Side-chain replacements in a minibinder against a YbaK/EbsC family protein

The surface covered by the binder was built mostly from loops of the target, a YbaK/EbsC family protein from Chloroflexota. It offered exposed backbone, small nonpolar patches and several lysines and arginines. All structures and outcomes here are model-based predictions, and none has been tested experimentally.

Target sequence: MLTPSDLHQYIQQHGLNARLIRDLGDTATVPLAATALGVHVDQILKTLLFYVRGKPYLVISHGVAPVPARPLADHFGVGKRQIKLARPEQVLAETGYPVGGVPPIGHLHPLPVVLARSILDYSVVYGGGGDAKTMLEIAVSDLLRHHDPVILALR

Starting design, a helical minibinder of 66 residues: MVDEFIDAAFDPEIRRVIREAMRRIEGDEEDYIDLLQLLASMRQENMDKLLNLIFERMDRFKRRRR

Predicted starting complex, target first:
Amino acid sequence: MLTPSDLHQYIQQHGLNARLIRDLGDTATVPLAATALGVHVDQILKTLLFYVRGKPYLVISHGVAPVPARPLADHFGVGKRQIKLARPEQVLAETGYPVGGVPPIGHLHPLPVVLARSILDYSVVYGGGGDAKTMLEIAVSDLLRHHDPVILALR
Amino acid sequence: MVDEFIDAAFDPEIRRVIREAMRRIEGDEEDYIDLLQLLASMRQENMDKLLNLIFERMDRFKRRRR
């Protein structure tokens, strides 16, 4: 199981414009995290693992709205029922982090990434930092360069 | 039971968030996906255990419908 210390080492090793933030109080939800950081809810990332036809994909979205299944299904050429959210053991095995705020970077091995287009409206965003008490601040340009993601309208 | 686990594992304010989200489910699989996303994105301890209980409930429901 990877930790915030592992994420910090990953940031250093890859020269990413990112930092870990601690001592924020309650950041359990997008609104709480936004309040604690003093930022807009749409600057708070959600990194979720989905399976499409048995293959894992990271979906990086943001804000309070759930990731809609239809744009994903249309992109992959499948039905909505073929878009499955990963179970906790799959999240741990594929990303190295437990479910509950998976970081947008620093995963156990490379995974294909789908990223919400509306994230590009911001220069800096905030995601999970490897545990419930740590968050990650990262430049959007570094997030894009690091993953080279498929960018979809998920709104 | 999911309710007993929620009472044991979470502070009152987090319980409220979880239960409010669960209350909005109307039995549609699409509604479960939205709940699961919320819970999976919450930065809170024990979310893996809660999610597994919900997945077990979903798996049991699917077996009964077959």
């Amino acid at each position: 199981m990877l930790t915030p210390s592992d994420l910090h080492q990953y940031i250093q090793q890859h020269g990413l414009n990112a930092r870990l933030i601690r001592d924020l109080g309650d950041t359990a939800t997008v609104p709480l995290a936004a309040t604690a950081l003093g930022v807009h809810v749409d600057q708070i990332l959600k990194t979720l693992l989905f399976y499409v036809r048995g293959k894992p994909y990271l979906v990086i979205s943001h804000g309070v709205a759930p990731v809609p299944a239809r744009p994903l299904a249309d992109h992959f050429g499948v039905g909505k029922r073929q878009i499955k959210l990963a179970r906790p053991e799959q999240v741990l095995a594929e990303t190295g982090y437990p479910v509950g705020g998976v970081p947008p970077i620093g995963h156990l091995h490379p995974l294909p990434v789908v990223l919400a287009r509306s994230i590009l409206d911001y220069s800096v965003v905030y995601g999970g930092g490897g545990d419930a008490k740590t968050m990650l601040e990262i430049a959007v340009s570094d997030l894009l360069r690091h993953h080279d993601p498929v960018i979809l309208a998920l709104r | 039971m999911v309710d007993e686990f929620i009472d044991a594992a979470f502070d009152p304010e987090i319980r409220r968030v979880i239960r409010e989200a669960m209350r909005r489910i109307e039995g549609d699989e699409e509604d479960y996906i939205d709940l699961l996303q919320l819970l999976a994105s919450m930065r809170q301890e024990n979310m893996d255990k809660l999610l597994n209980l919900i997945f077990e409930r979903m798996d049991r429901f699917k077996r009964r419908r077959r």

The binder met this surface mainly with its third and fourth helices and the loop joining them. Each trial altered the running best, initially the starting design.

Trial 1 combined E29A and R43Y, and predicted affinity fell sharply. Binder E29 had formed salt bridges with target R81 and K84. Binder R43 had hydrogen-bonded to target T27 and to the backbone of A28, D131, A132 and T134. The variant could not be placed reliably, plausibly because alanine has no charge and tyrosine cannot reproduce arginine's array of hydrogen-bond donors.

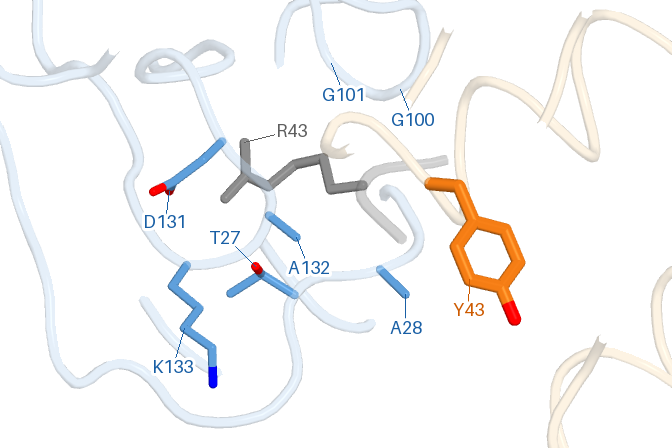
R43Y overlaid on the earlier pose near target T27, A28 and D131, with the old side chain gray, the new one orange and target residues blue. These views use one predicted model apiece and draw its polar contacts as dashes; a bond that most other predictions lack is treated as absent in the text.

Following E13R and L51Y in trial 2, predicted binding was enhanced. On the binder's second helix, E13 had sat near the like-charged target D26; arginine formed a salt bridge there and touched target L32. On the fourth helix, tyrosine kept leucine's contacts with target P88 and V99 and added a hydrogen bond to the A86 backbone. Elsewhere, binder L36 reached target L85, binder M42 reached T29, and binder A40 switched its backbone hydrogen bond from G100 to G101. Either replacement could have helped, and both were carried forward.

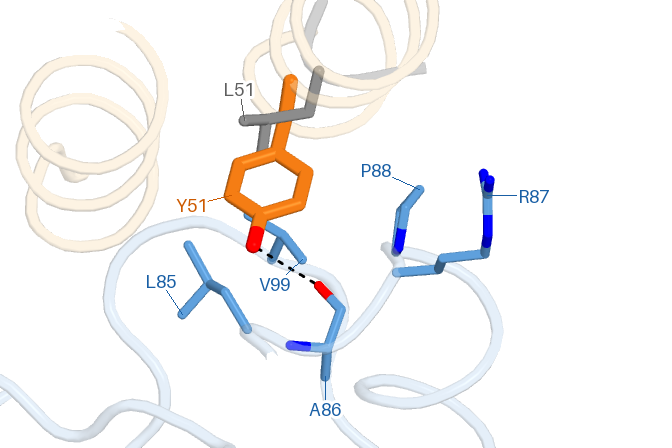
L51Y beside target L85, A86, R87, P88 and V99.

In trial 3, the binder bearing A40I, R43S and Y51W was predicted to engage the target far less tightly than the running best. No dependable placement emerged. Serine is too short to span the binder arginine's hydrogen-bond network, isoleucine may have crowded target G101, and tryptophan lacks tyrosine's hydroxyl.

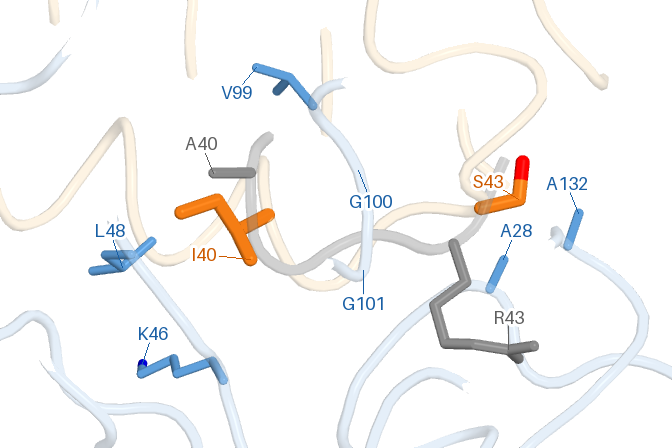
R43S and A40I overlaid on the earlier pose near target A28, G100, G101 and A132.

With A40V, S41E and R43N in trial 4, computed affinity dropped steeply, and the binder's position became uncertain. Binder S41 had rested against target K46, so glutamate might have supplied a complementary charge. Any such benefit was apparently outweighed, perhaps by asparagine's short reach or valine's bulk beside the target backbone.

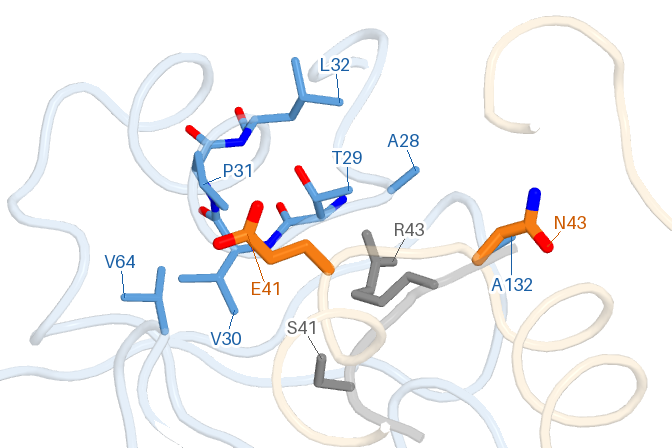
R43N and S41E overlaid on the earlier pose near target A28, T29 and A132.

Following S41G and Y51L in trial 5, modelled binding was greatly reduced. The binder shifted, losing the contact of its residue 41 with target K46 and those of its residue 51 with A86, P88 and V99. Leucine had sat against P88 and V99 in the starting design, so suspicion fell partly on glycine, which removes a side chain and tends to loosen a helix.

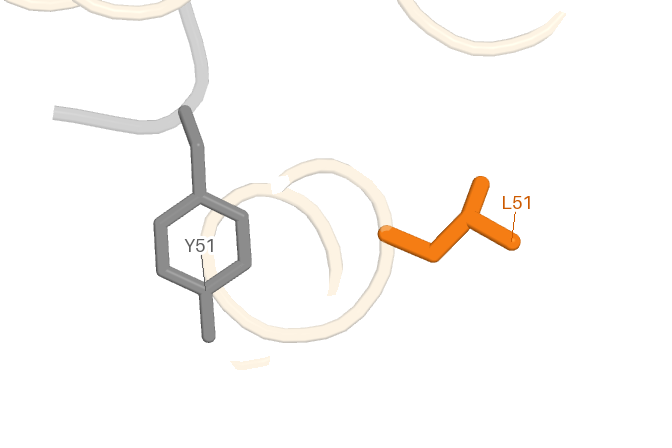
Y51L, with the old binder overlaid on the new pose and no target residue near enough to draw.

In trial 6, the binder bearing R13E, E30A and Y51D was expected to hold the target much more weakly, and it had no trustworthy placement. The first two replacements removed the charges that had paired with target D26 and K80. The third put a carboxylate where a ring had covered target P88 and V99, probably a poor match for nonpolar surface.

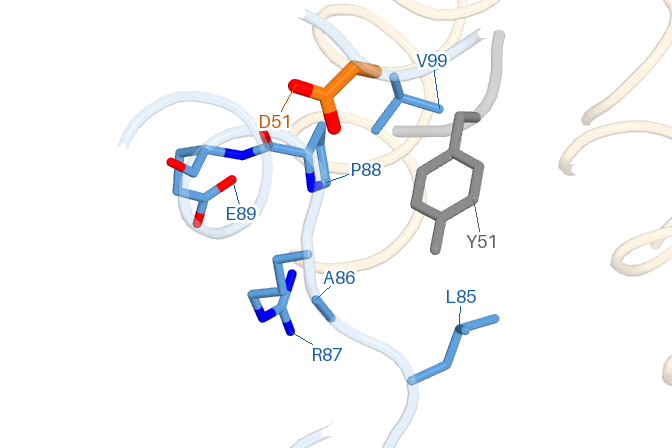
Y51D overlaid on the earlier pose near target A86, P88, E89 and V99.

With R13E, Q44D and Y51L in trial 7, predicted affinity fell. This undid trial 2 and altered binder loop residue 44, which only grazed the target before and after. Binder E13 made no lasting contact, and L51 retained target P88 and V99 but lacked the hydrogen bond to A86. The result supported the earlier pair without separating its members.

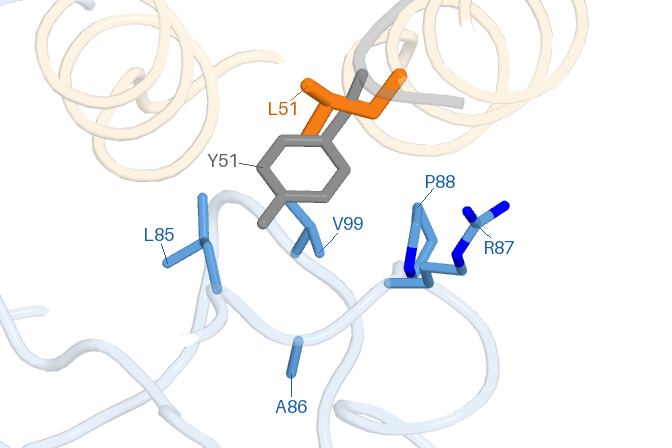
Y51L beside target A86, R87, P88 and V99.

Following I14V, N52I and E56Y in trial 8, computed binding was much weaker, with no reliable arrangement of the complex. Binder I14 had touched target A28, and N52 had touched P88, while E56 had no regular partner. Valine shortens the reach toward A28, but these contacts did not readily explain so large a loss.

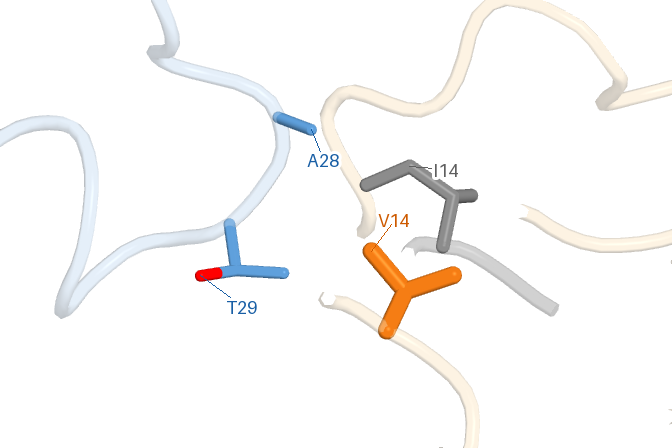
I14V beside target A28 and T29.

In trial 9, the binder bearing E30L and Y51F was predicted to engage far less tightly than the running best. Binder residue 30, on the third helix, lost its salt bridge to target K80. Phenylalanine lay against target L85, P88 and V99 but had no hydroxyl for the A86 backbone. Nonpolar contact thus appeared insufficient to offset the polar losses, although their separate costs remained unknown.

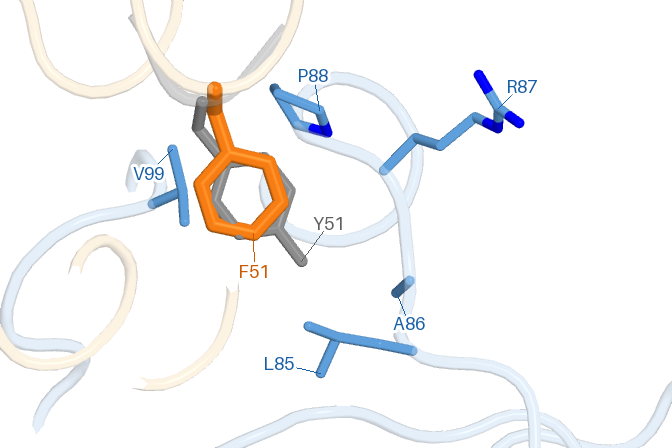
Y51F beside target L85, A86, P88 and V99.

With D34H, R43Y and R66F in trial 10, modelled affinity fell sharply, and the binder could not be positioned with confidence. Binder D34 had touched target P66, and the binder's terminal R66 had lain near the like-charged target R81. Relieving that repulsion might have helped, but the loss of binder R43, shared with trial 1, was a likely liability.

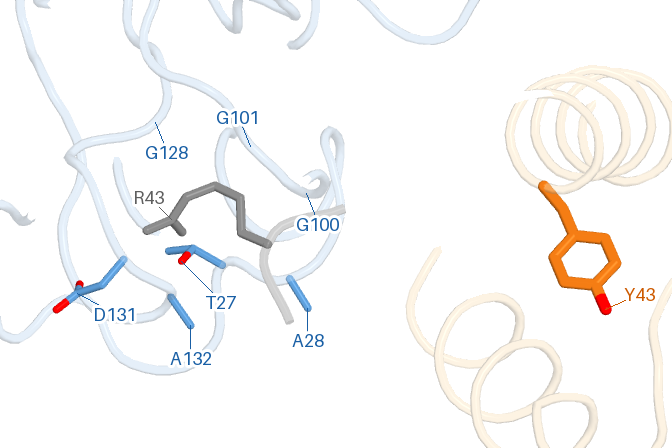
R43Y overlaid on the earlier pose near target T27, A28, D131 and A132.

Following F55S, D59Q and K62W along the fourth helix in trial 11, predicted binding was reduced. Binder F55 had covered target L85, A86 and R87, whereas serine offered only a hydrogen bond to R87. Glutamine gave up binder D59's salt bridge to the same arginine. Tryptophan removed a positive charge near target K84 but found no partner, apparently too little compensation.

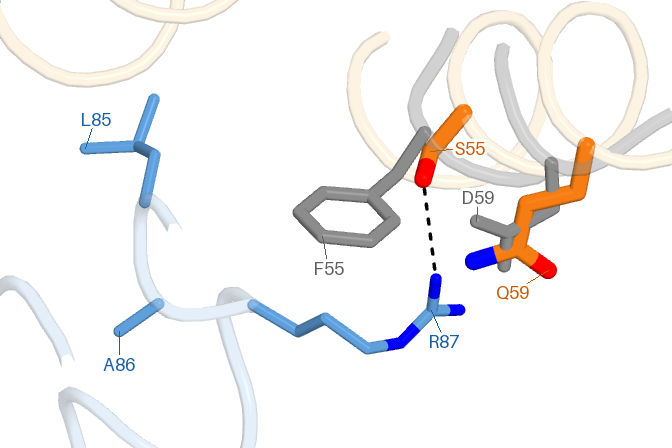
F55S and D59Q beside target L85, A86 and R87.

In trial 12, the binder bearing L39R, R43A and D59E was expected to bind much less tightly, and its placement was unresolved. Binder L39 had only brushed target G100, and glutamate preserved the charge that had paired with target R87. Alanine removed all the side-chain hydrogen bonds of binder R43, making it the likeliest cause.

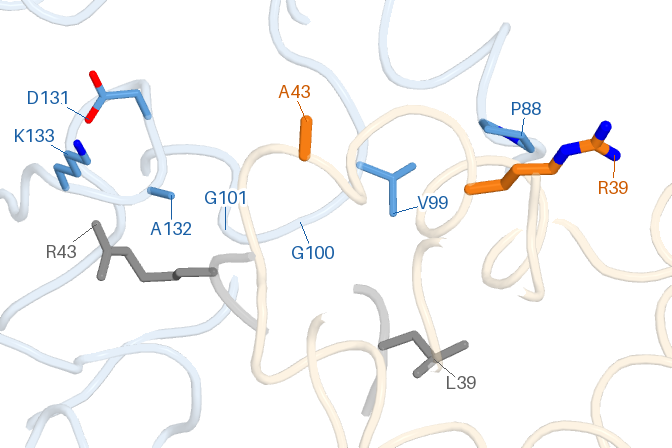
R43A and L39R overlaid on the earlier pose near target V99, G100, D131 and A132.

With N52H and F55L in trial 13, computed affinity declined. Histidine touched target P88 as asparagine had. Leucine kept contact with target R87 but no longer reached L85 or A86, suggesting that the broader ring suited this stretch better.

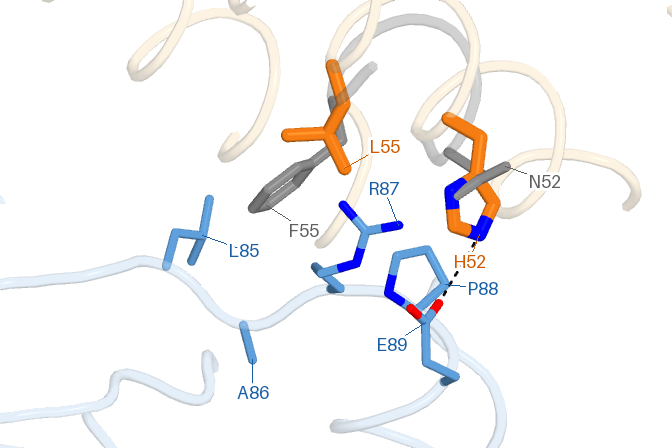
F55L and N52H beside target L85, A86, R87, P88 and E89.

Following V17E, Q37R and F55Y in trial 14, modelled binding was greatly reduced, and no convincing complex formed. Binder Q37, on the third helix, had nestled against target L48, P66 and V67 and hydrogen-bonded to the V67 backbone. A longer, charged arginine may have fitted poorly there. Glutamate also brought charge to binder V17's contact with target T29, and tyrosine enlarged the ring that had covered L85 to R87.

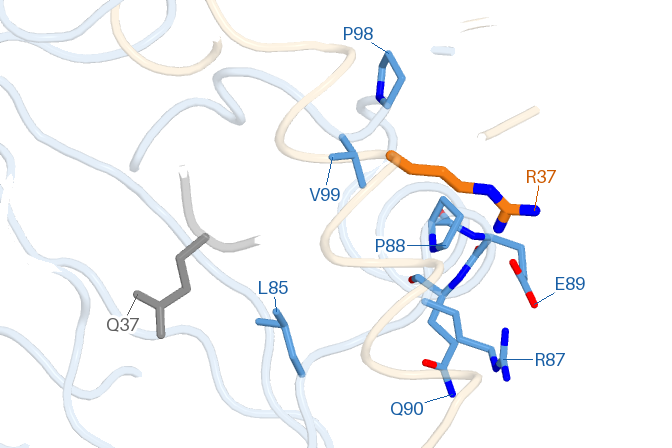
Q37R overlaid on the earlier pose near target L85, R87, P88 and V99.

In trial 15, the binder bearing A40S, R43Y and N52Y was predicted to engage far more weakly, again without a secure placement. Serine could in principle keep the backbone hydrogen bond to target G101, while tyrosine at binder position 52 added bulk beside P88. The recurring feature was the loss of binder R43, though it was never replaced alone.

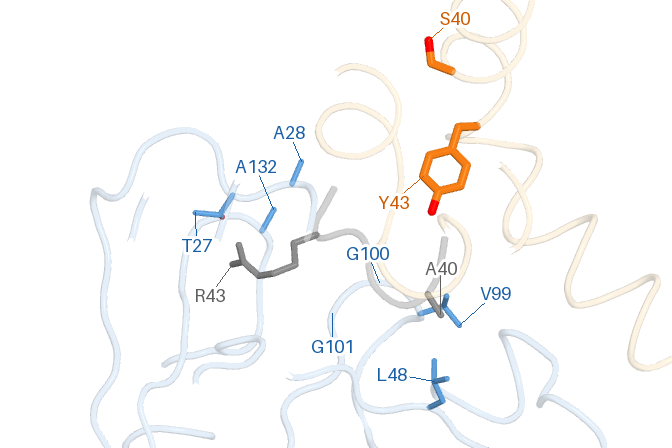
R43Y and A40S overlaid on the earlier pose near target T27, A28, G101 and A132.

With D11S, D34R and Q44D in trial 16, predicted affinity rose. Binder residue 11 stayed clear of the target, R34 touched target P66 as aspartate had, and D44 only skimmed A132. These contacts did not explain the gain, but neighbors settled closer: binder M42 formed a backbone hydrogen bond with target G101, binder M47 met G100, and binder D48 met V99. All three replacements were carried forward, with no way to credit one.

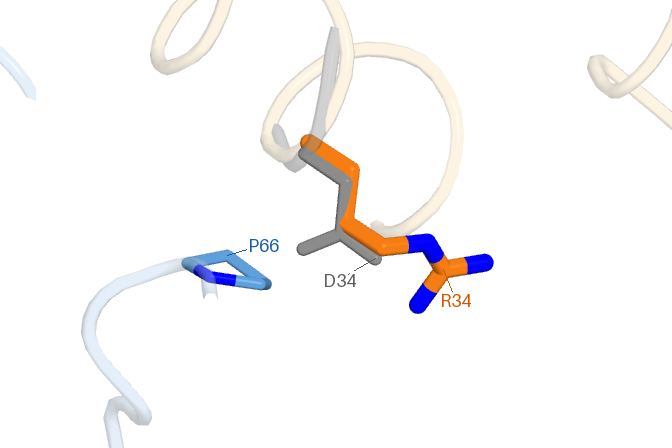
D34R beside target P66.

Following N52R and F55H in trial 17, computed binding was essentially unaltered. Arginine kept the contact with target P88 and added a salt bridge to E89. Histidine stayed against target R87 and hydrogen-bonded to the L85 backbone but covered less of L85 and A86. Gains and losses may have cancelled, and the running best was retained.

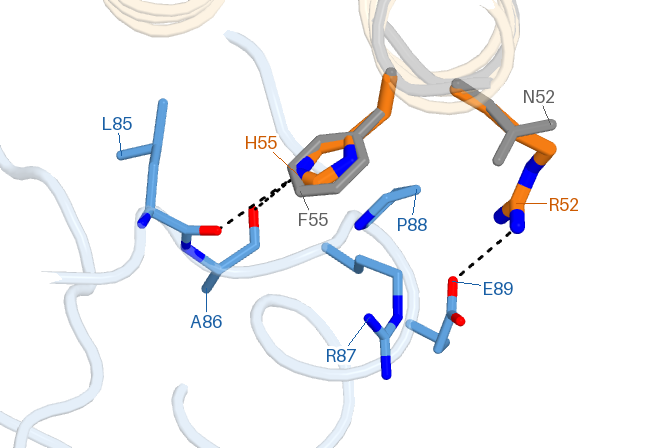
F55H and N52R beside target L85, R87, P88 and E89.

In trial 18, the binder bearing S41T, M42I and F55H was predicted to engage less tightly than the running best. Threonine still touched target K46, and histidine hydrogen-bonded to target R87 and the L85 backbone. Isoleucine, however, traded methionine's contact with target T29 for A28 and lost the backbone hydrogen bond to G101. Its branched side chain may have disturbed the binder's loop, although histidine could also have contributed.

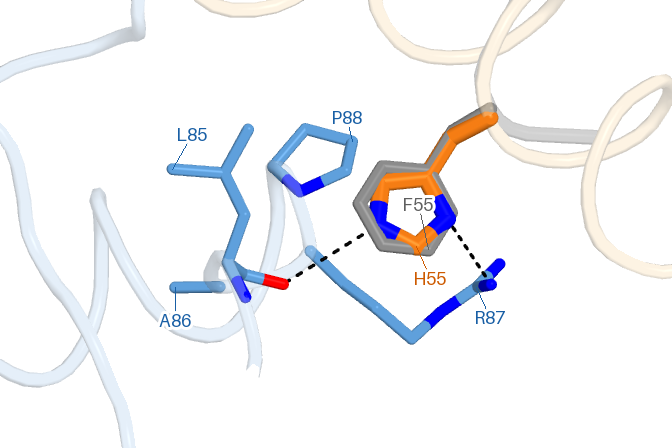
F55H beside target L85, A86, R87 and P88.

The best design overall came from trial 16 and carried D11S, E13R, D34R, Q44D and L51Y. Its interface was modelled with confidence, and its predicted binding was far stronger than that of the starting design.

Final design: MVDEFIDAAFSPRIRRVIREAMRRIEGDEEDYIRLLQLLASMRDENMDKLYNLIFERMDRFKRRRR

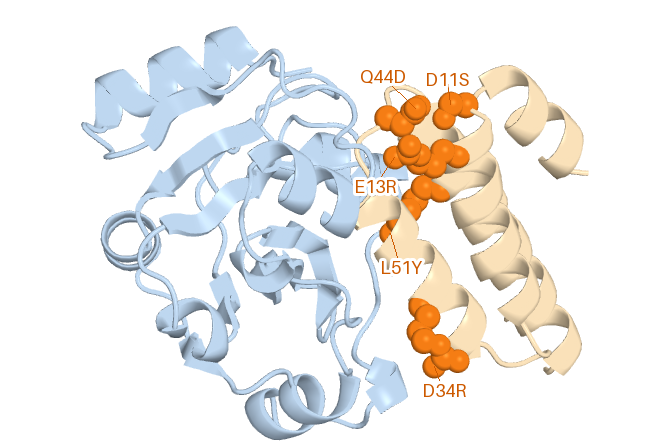
The final complex, with the target pale blue, the binder pale orange and side chains that differ from the start as orange spheres.

The predictions favored a binder that satisfied the target's exposed backbone while covering its small nonpolar patches. At binder position 43 they favored arginine, bonding to the target loops around T27 and D131 to T134. At position 51 they favored tyrosine, with its ring over target P88 and V99 and its hydroxyl available to the A86 backbone. Binder F55 supplied a broad ring across target L85 to R87, with D59 pairing with R87, and binder Q37 supplied a neutral amide at V67. Small binder residues at 40 and 41, followed by methionine at 42, accompanied close backbone pairing with target G101. Arginine was preferred at binder position 13, although the final model showed only its contact with target L32 and no salt bridge to D26.

The predictions disfavored variants that replaced binder R43 or Y51, shrank F55 to serine or leucine, put branched side chains at 40 or 42, or removed the acids at 29, 30 or 59 that had paired with the target's basic residues. Because every trial combined replacements, these preferences remain inferences, strongest where the same pattern recurred.